Substitutions in a nanobody against a DUF433 protein

Target, a DUF433 domain-containing protein from Anaerolineae: MADQPLTLDLTKYIEKRHFGERPHIRGRRIPVALIADARHKQALDITELMEAYTLTEAEVLAALLYYAENQAEIDRYERAYADASTEDWVAHGDDSFLLR

Starting binder, a nanobody: QVQLQESGGGLVQAGGSLRLSCAASGSIFSIRSMDWDRQAPGKQRELVATIYGNGNTKYADSVKGRFTISRDNAKNTVYLQMNSLKPEDTAVYYCNAEIRLRNGVVRPYWGQGTQVTVSS

In silico complex, binder last:
């Protein structure tokens, strides 16, 4: 018997915002890139990601899979977005020490 | 603990203007970006305008030249100046902010929305 390919429809979980360019968890409007950043740079595990973003396990796993399969595209958008956001803004200057 | 509160919505005649405000409050270390989106009855929510931490802005094509996003860093507040309003601008307008928390995690917050109704 020939094997049939397994498929997963990520559009159940992922939609694009920011002028059609930035993927987010559908219905919750949490960017895939933020979930991936928390996983990879802050080393949060799946349970911690679920708690930090109030997401189901399926939503977290869908975001991480989407990131893994679209990493170059997402990193390109997030580099431009992060460069625009590297000068976080706050009401006063004391918080700027926390951002350096 | 972070809250976003929109204000400034209302009823206005076509060709008129409104200014929406979105004030962020609570335990905020920093704001990476703030944006406005809108949702008309029976339509999908769409992103209208974004202002980033460096002050750069981006707009949906449908509002370019008519809407202006700006911010007041002292008040943690973003504004949407809406000029030359059209009936198709009728929607609930939501603000959204990406906010860095003390633990370094960046997460979005959004408000409850403010209704804008443009009559012909």
């Amino acid at each position: 018997m020939a094997d049939q390919p397994l498929t997963l429809d990520l559009t159940k979980y992922i939609e694009k915002r920011h002028f059609g360019e930035r993927p987010h968890i559908r219905g919750r409007r949490i960017p895939v890139a933020l979930i991936a950043d928390a996983r990879h740079k802050q080393a949060l595990d799946i349970t911690e990601l679920m708690e930090a973003y109030t997401l189901t396990e399926a939503e977290v796993l869908a975001a991480l899979l989407y990131y893994a399969e679209n990493q170059a595209e997402i990193d390109r958008y997030e580099r431009a977005y992060a460069d625009a956001s590297t000068e976080d803004w706050v009401a006063h200057g004391d918080d700027s020490f926390l951002l350096r | 603990q972070v809250q976003l509160q929109e204000s400034g919505g209302g009823l206005v005649q076509a060709g008129g203007s409104l200014r929406l405000s979105c004030a962020a409050s609570g335990s905020i270390f920093s704001i990476r970006s703030m944006d406005w989106d809108r949702q008309a009855p029976g339509k999908q929510r769409e992103l209208v305008a974004t202002i980033y931490g460096n002050g750069n802005t981006k707009y949906a094509d449908s509002v370019k030249g008519r809407f202006t996003i700006s911010r007041d860093n002292a008040k943690n507040t973003v504004y949407l100046q809406m000029n030359s309003l059209k009936p198709e601008d009728t929607a609930v307008y939501y603000c959204n902010a990406e906010i860095r928390l003390r633990n370094g995690v960046v997460r979005p917050y959004w408000g409850q929305g403010t209704q804008v109704t443009v009559s012909s």

The site combines a basic and aromatic target loop (Arg17, His18, Phe19, Arg22), a largely nonpolar patch (Ile30, Pro31, Leu34, Leu44, Tyr53), and a stretch from Tyr77 to Val90 that includes Tyr81 and several acidic residues. Residues are numbered sequentially along each chain, not by an antibody scheme. All structures and outcomes here are computed by a prediction model, and nothing is measured in a laboratory. Each variant is made from the best design so far, called the working design, and compared with it.

Problem. Binder Ser30 hydrogen-bonds to target Asp88, Tyr52 rests on target Tyr81 and Ala84, and Val105 lies against target Leu44 and Tyr53. What follows from Ser30 to Trp, Tyr52 to Phe and Val105 to Gly?

Solution. The variant is far less likely to bind, by the model, which cannot place it reliably. Losing two hydroxyls and a nonpolar side chain may all contribute. The starting design stays.

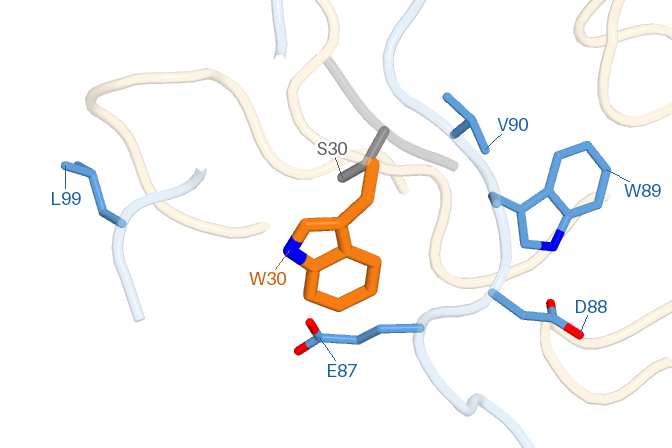
Ser30 to Trp near target Asp88 and Trp89, with the old side chain gray, the new one orange and target residues blue. The close-ups each come from a single predicted structure, whose polar contacts are dashed; only those that persist from model to model count as bonds in the text.

Problem. Binder Arg32 only grazes target Leu34, Tyr81, Ser85 and Asp88, while Arg107 lies on target Tyr53 and hydrogen-bonds to the backbone of target Ala52. How do Arg32 to Ile and Arg107 to Leu fare?

Solution. The model rates binding less likely and finds no dependable pose. Leucine cannot make the side-chain hydrogen bonds of arginine, which may matter. Neither substitution is kept.

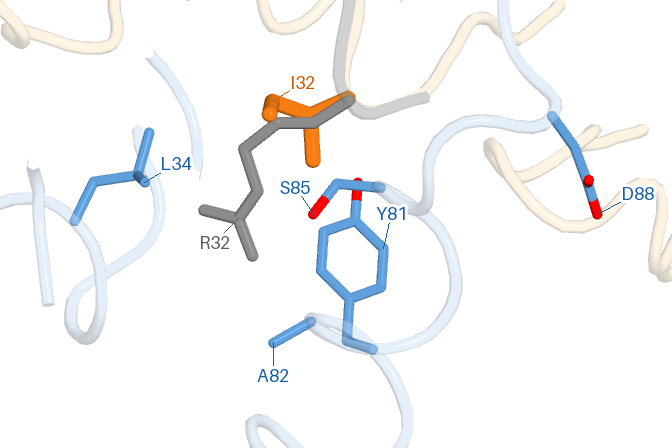
Arg32 to Ile beside target Leu34, Tyr81 and Asp88.

Problem. Binder Ser33 hydrogen-bonds to target Tyr81, and Lys58 lies on target Phe19 while forming a salt bridge with Glu21. What if Ser33 to Val and Lys58 to Asp accompany Arg32 to Ile?

Solution. This variant is also less likely to bind, by the model, and its placement is uncertain. Valine lacks the hydroxyl and aspartate could repel target Glu21, but the causes cannot be separated. It is set aside.

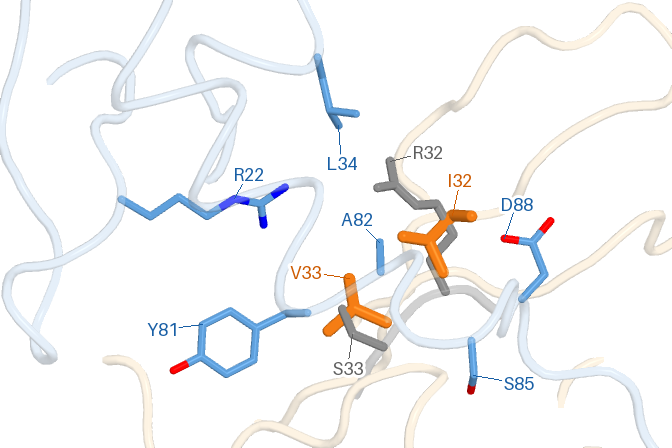
Arg32 to Ile and Ser33 to Val near target Arg22, Tyr81 and Asp88.

Problem. Binder Gly53, in CDR2, brushes target Ala84, Ser85, Glu87 and Trp89. Ser30 still meets target Asp88, and Val105 target Leu44 and Tyr53. What do Ser30 to Arg, Gly53 to Tyr and Val105 to Leu do?

Solution. By the model, binding becomes more likely, and all three enter the working design. The pose shifts: binder Tyr53 rests on target Asp83 and Ala84, Leu105 on target Tyr53, and Arg30 skims the acidic loop. Binder Tyr52 and Asn54 gain hydrogen bonds to target Tyr77 and the Ala80 backbone, while Ile31 loses its backbone bond to target Trp89. A better seating of CDR2 may explain the gain.

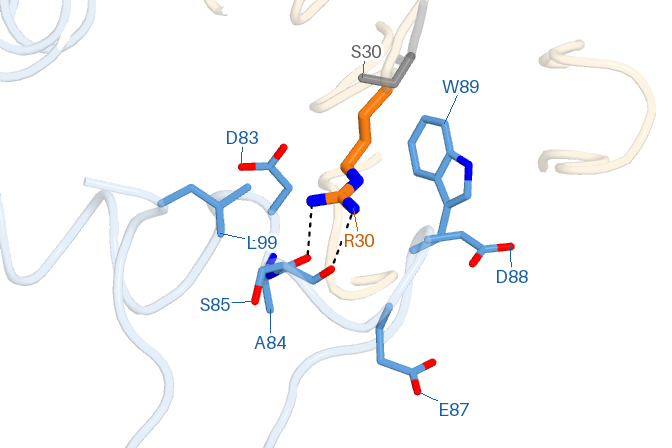
Ser30 to Arg near target Asp83, Glu87 and Asp88.

Problem. Binder Tyr53 now touches target Asp83 and Ala84. In CDR3, Glu98 forms a salt bridge with target Arg22 and touches Leu34. What comes of Tyr53 to Arg with Glu98 to Ala?

Solution. Binding is much less likely in the model, and no trustworthy pose emerges. Alanine cannot pair with target Arg22, a plausible cause, though the new arginine may contribute. Both are dropped.

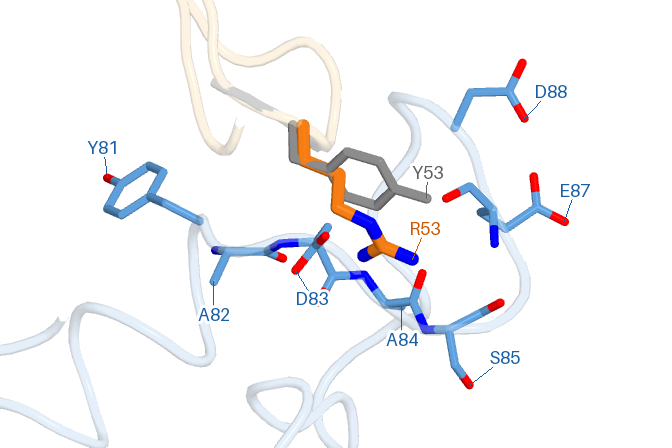
Tyr53 to Arg, laid onto the earlier design's pose, near target Asp83, Ala84 and Glu87.

Problem. Binder Met34 has no lasting target contact, and Leu105 sits on target Tyr53. How does the design respond to Met34 to Val and Leu105 to Tyr?

Solution. The model finds it far less likely to bind, so the working design stands. Val34 also stays clear of the target, while Tyr105 moves onto target Gln42 and Leu44. The pose shifts, and binder Arg32 loses a salt bridge to target Glu78. The ring may be too bulky here, or valine may alter the nanobody's core.

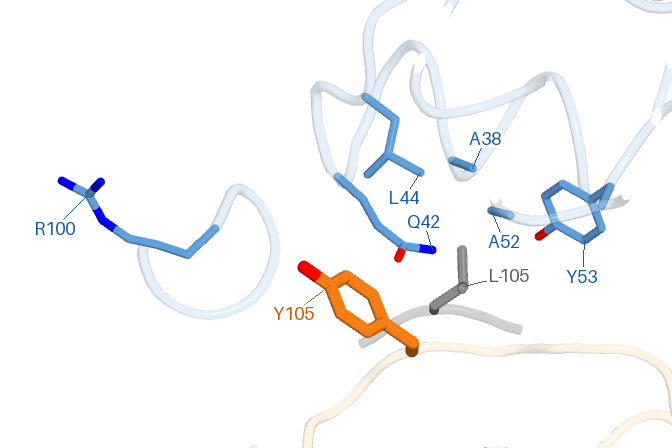
Leu105 to Tyr among target Gln42, Leu44 and Tyr53.

Problem. Binder Glu98 reaches both Arg22 and Leu34 of the target. What is the effect of Glu98 to Asp alone?

Solution. The variant is less likely to bind, by the model, and is not kept. Asp98 retains the salt bridge but loses target Leu34. Since the charge is unchanged, glutamate's extra methylene probably matters for reach and packing.

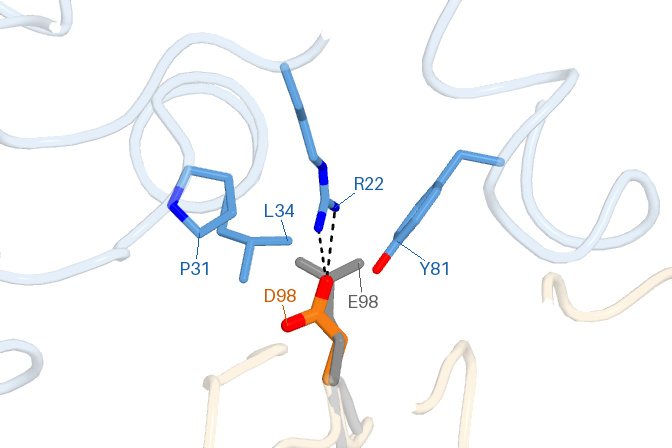
Glu98 to Asp with target Arg22, Leu34 and Tyr81.

Problem. Binder Tyr53 meets target Asp83 and Ala84, and Lys58 target Phe19 and Glu21. Val106 touches target Leu34 and makes a backbone hydrogen bond to target Tyr53. What about Tyr53 to Ile, Lys58 to Val and Val106 to Tyr?

Solution. The predicted chance of binding falls sharply, and the variant is discarded. In a shifted pose, Ile53 touches target Ala84 and Trp89, and Tyr106 preserves valine's contacts. Val58 keeps target Phe19 but cannot pair with Glu21, which may be part of the cost.

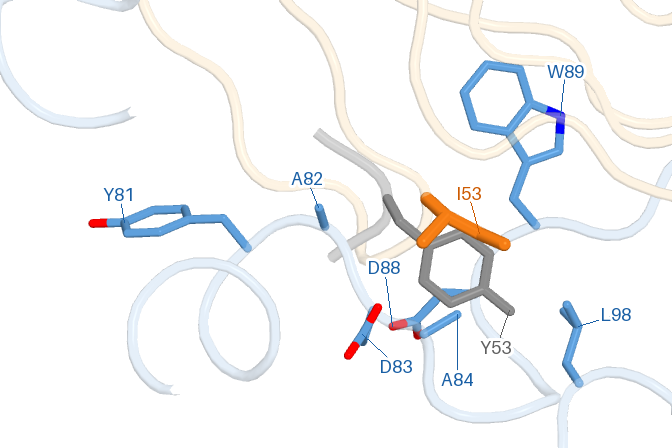
Tyr53 to Ile near target Asp83, Ala84 and Trp89.

Problem. Binder Pro108 only skims target Arg29, Ile30 and Leu34, and Met34 remains out of steady contact. What do Met34 to Trp and Pro108 to Ile bring?

Solution. This pair is more likely to bind, by the model, and is carried forward. Ile108 settles against target Ile30, Pro31 and Leu34, a surface that suits a branched hydrocarbon. Trp34 has no steady contact, so any effect is presumably indirect. As the pose shifts, binder Arg30 gains bonds to target Thr86 and Glu87, while the CDR2 bonds to target Tyr77 and Ala80 disappear. Neither substitution can be credited alone.

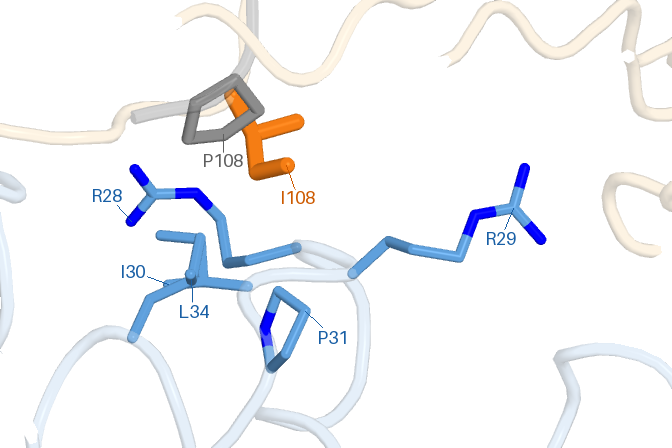
Pro108 to Ile beside target Ile30, Pro31 and Leu34.

Problem. Binder Glu98 now hydrogen-bonds to and rests on target Tyr81, as well as meeting Arg22 and Leu34. What does Glu98 to Tyr do?

Solution. By the model, binding is far less likely, with no reliable pose. Tyrosine removes the charge facing target Arg22 and probably crowds the space. Glutamate stays.

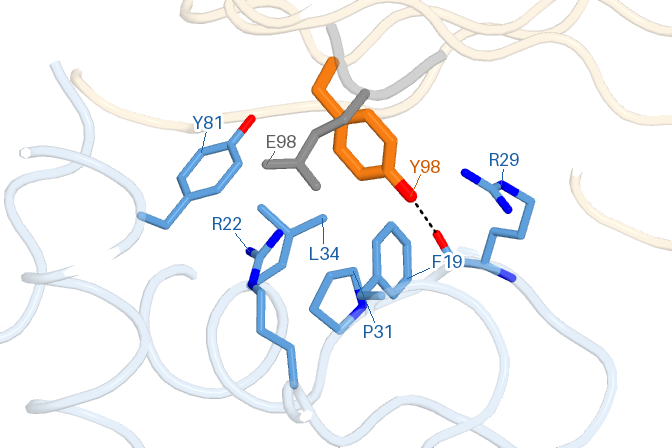
Glu98 to Tyr among target Arg22, Leu34 and Tyr81.

Problem. Binder Asn54 touches target Ala84 and shares a backbone hydrogen bond with it. Lys58 meets target Phe19 and Glu21, and Leu105 target Tyr53. How do Asn54 to Phe, Lys58 to Asp and Leu105 to Met compare?

Solution. The model makes binding much less likely, and none is adopted. Met105 adds a contact with target Leu44, but Phe54 loses the backbone bond and Asp58 the salt bridge. Binder Arg30 also lets go of target Thr86 and Glu87. The lost polar contacts seem to outweigh the added packing.

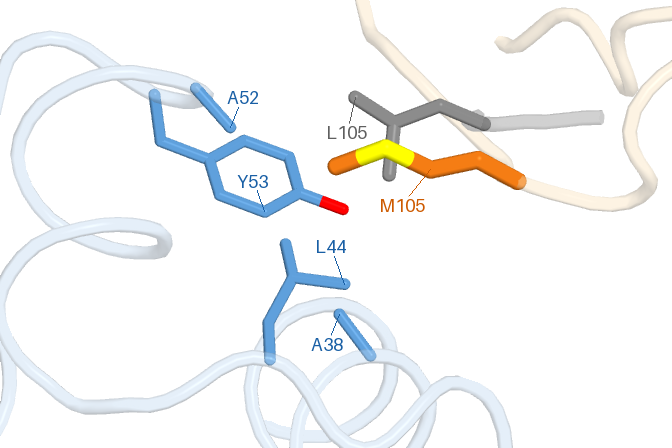
Leu105 to Met near target Leu44 and Tyr53.

Problem. Binder Lys58 pairs with target Glu21, and Glu98 with target Arg22. Both charges are conserved by Lys58 to Arg and Glu98 to Asp. What is the result?

Solution. The variant is far less likely to bind, by the model, and is left behind. Both salt bridges survive, but Asp98 again misses target Leu34, and binder Asp35 and Thr50 lose target His18. Side-chain geometry appears to matter beyond charge, though the share due to Arg58 is unknown.

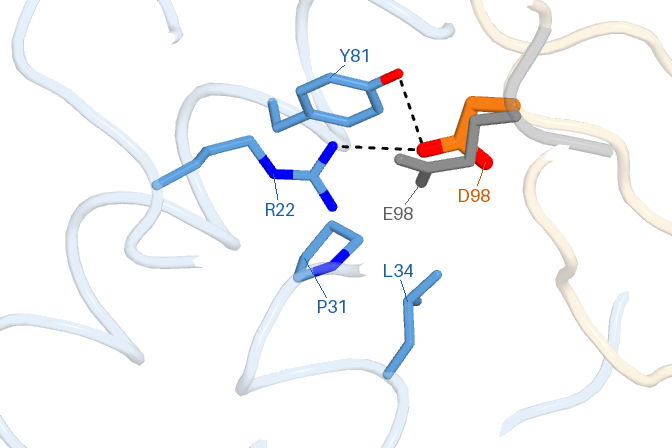
Glu98 to Asp near target Arg22, Pro31, Leu34 and Tyr81.

Problem. In the current pose, binder Tyr53 lies on target Ser85 and Thr86. What happens with Tyr53 to Pro?

Solution. Binding becomes far more likely, by the model, and proline joins the working design. Pro53 nestles against target Tyr81, Ala82 and Asp83. Binder Arg30 trades hydrogen bonds for packing on target Thr86 and Asp88, and Arg32 gains a bond to the target's Asp88 backbone. The compact, rigid ring probably holds CDR2 in a shape that fits this surface.

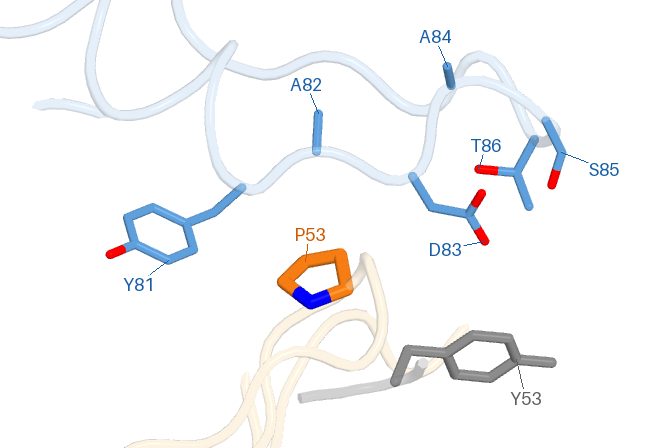
Tyr53 to Pro along target Tyr81 to Thr86.

Problem. Binder Arg32 now forms a salt bridge with target Asp88 and touches Val90, though it lies near the target's positive Arg22. Pro53 covers target Tyr81 to Asp83, and Val106 meets target Leu34 and Tyr53. What do Arg32 to Leu, Pro53 to Ser and Val106 to Ile change?

Solution. The model judges binding less likely, so the working design is retained. Ile106 keeps valine's contacts, and Ser53 hydrogen-bonds to the target backbone at Tyr81 and Asp83. Leu32 touches only target Glu87, and binder Arg100 also loses its salt bridge to target Asp88. Those lost charge pairs, or a looser CDR2, may be responsible.

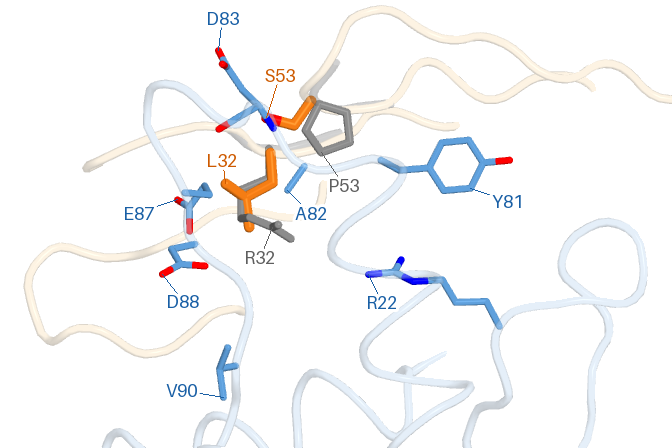
Pro53 to Ser and Arg32 to Leu near target Tyr81, Asp83, Glu87 and Asp88.

Problem. With binder Arg32 on target Asp88 and Pro53 on target Tyr81 to Asp83, how do Arg32 to Lys and Pro53 to Val fare?

Solution. They leave the design much less likely to bind in the model and are not kept. Lys32 no longer reaches target Asp88, Val53 touches only target Ala84, and binder Asn54 loses hydrogen bonds to target Ala80 and Tyr81. Similar charge and size apparently do not reproduce arginine's reach or proline's constraint.

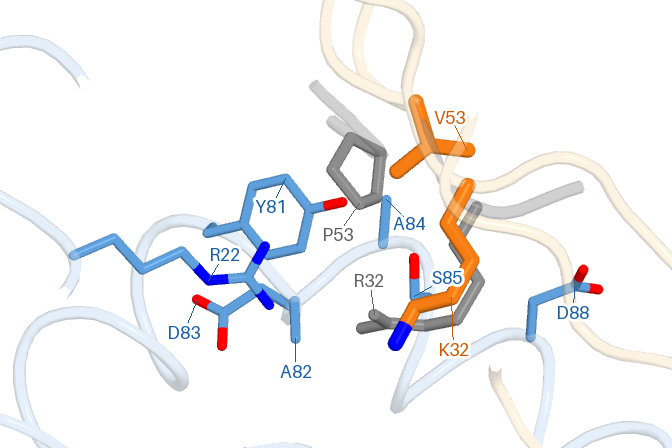
Arg32 to Lys and Pro53 to Val near target Tyr81, Ala84 and Asp88.

Problem. Binder Asn54 hydrogen-bonds to the backbone of target Ala80 and Tyr81, and rests on Tyr81. What does Asn54 to Trp do?

Solution. By the model, the variant is less likely to bind, and asparagine stays. Trp54 lies on target Tyr81 and Ala84 but makes neither hydrogen bond, and binder Arg32 loses contacts with target Asp88. A small polar residue seems to fit this turn better than a large ring.

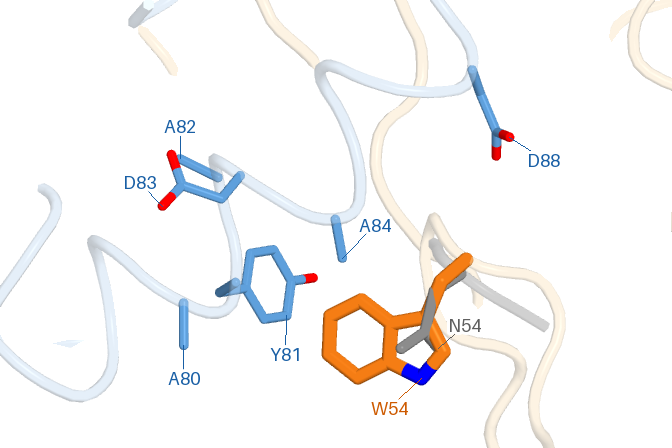
Asn54 to Trp beside target Ala80, Tyr81 and Ala84.

The best design carries Ser30 to Arg, Met34 to Trp, Gly53 to Pro, Val105 to Leu and Pro108 to Ile. Its interface is confidently predicted, and by the model it is far more likely to bind than the start.

Final sequence: QVQLQESGGGLVQAGGSLRLSCAASGSIFRIRSWDWDRQAPGKQRELVATIYPNGNTKYADSVKGRFTISRDNAKNTVYLQMNSLKPEDTAVYYCNAEIRLRNGLVRIYWGQGTQVTVSS

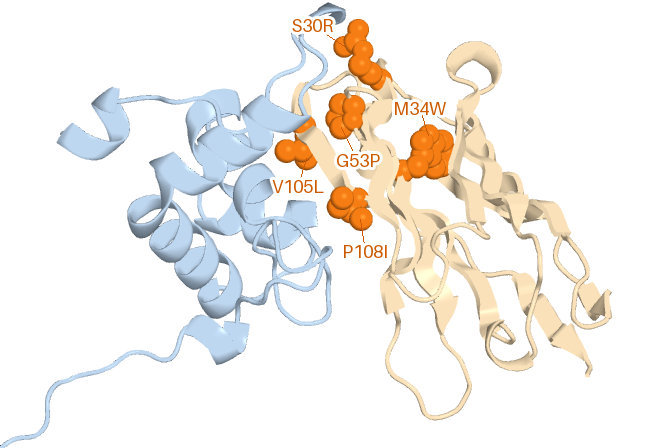
The final complex, with the target pale blue, the binder pale orange and side chains that differ from the start as orange spheres.

For this target, the predictions favor, on the evidence of single substitutions, three binder residues: a rigid proline at 53 against target Tyr81 to Asp83, an asparagine at 54 bonding to the target backbone, and a glutamate at 98 long enough to reach both target Arg22 and Leu34.

With less direct support, they favor binder arginines at 30, 32 and 100 around target Asp88, lysine at 58 facing target Glu21, and medium aliphatic side chains at 105, 106 and 108 over target Pro31, Leu34, Ala38 and Leu44. Binder Asp35 and Asp37 complement target Arg29 in the final model but are never varied, and the role of binder Trp34 remains unexplained. The predictions disfavor shortening or neutralizing binder Glu98, placing large rings at 54, and, more tentatively, removing the positive charge at 32 or 58.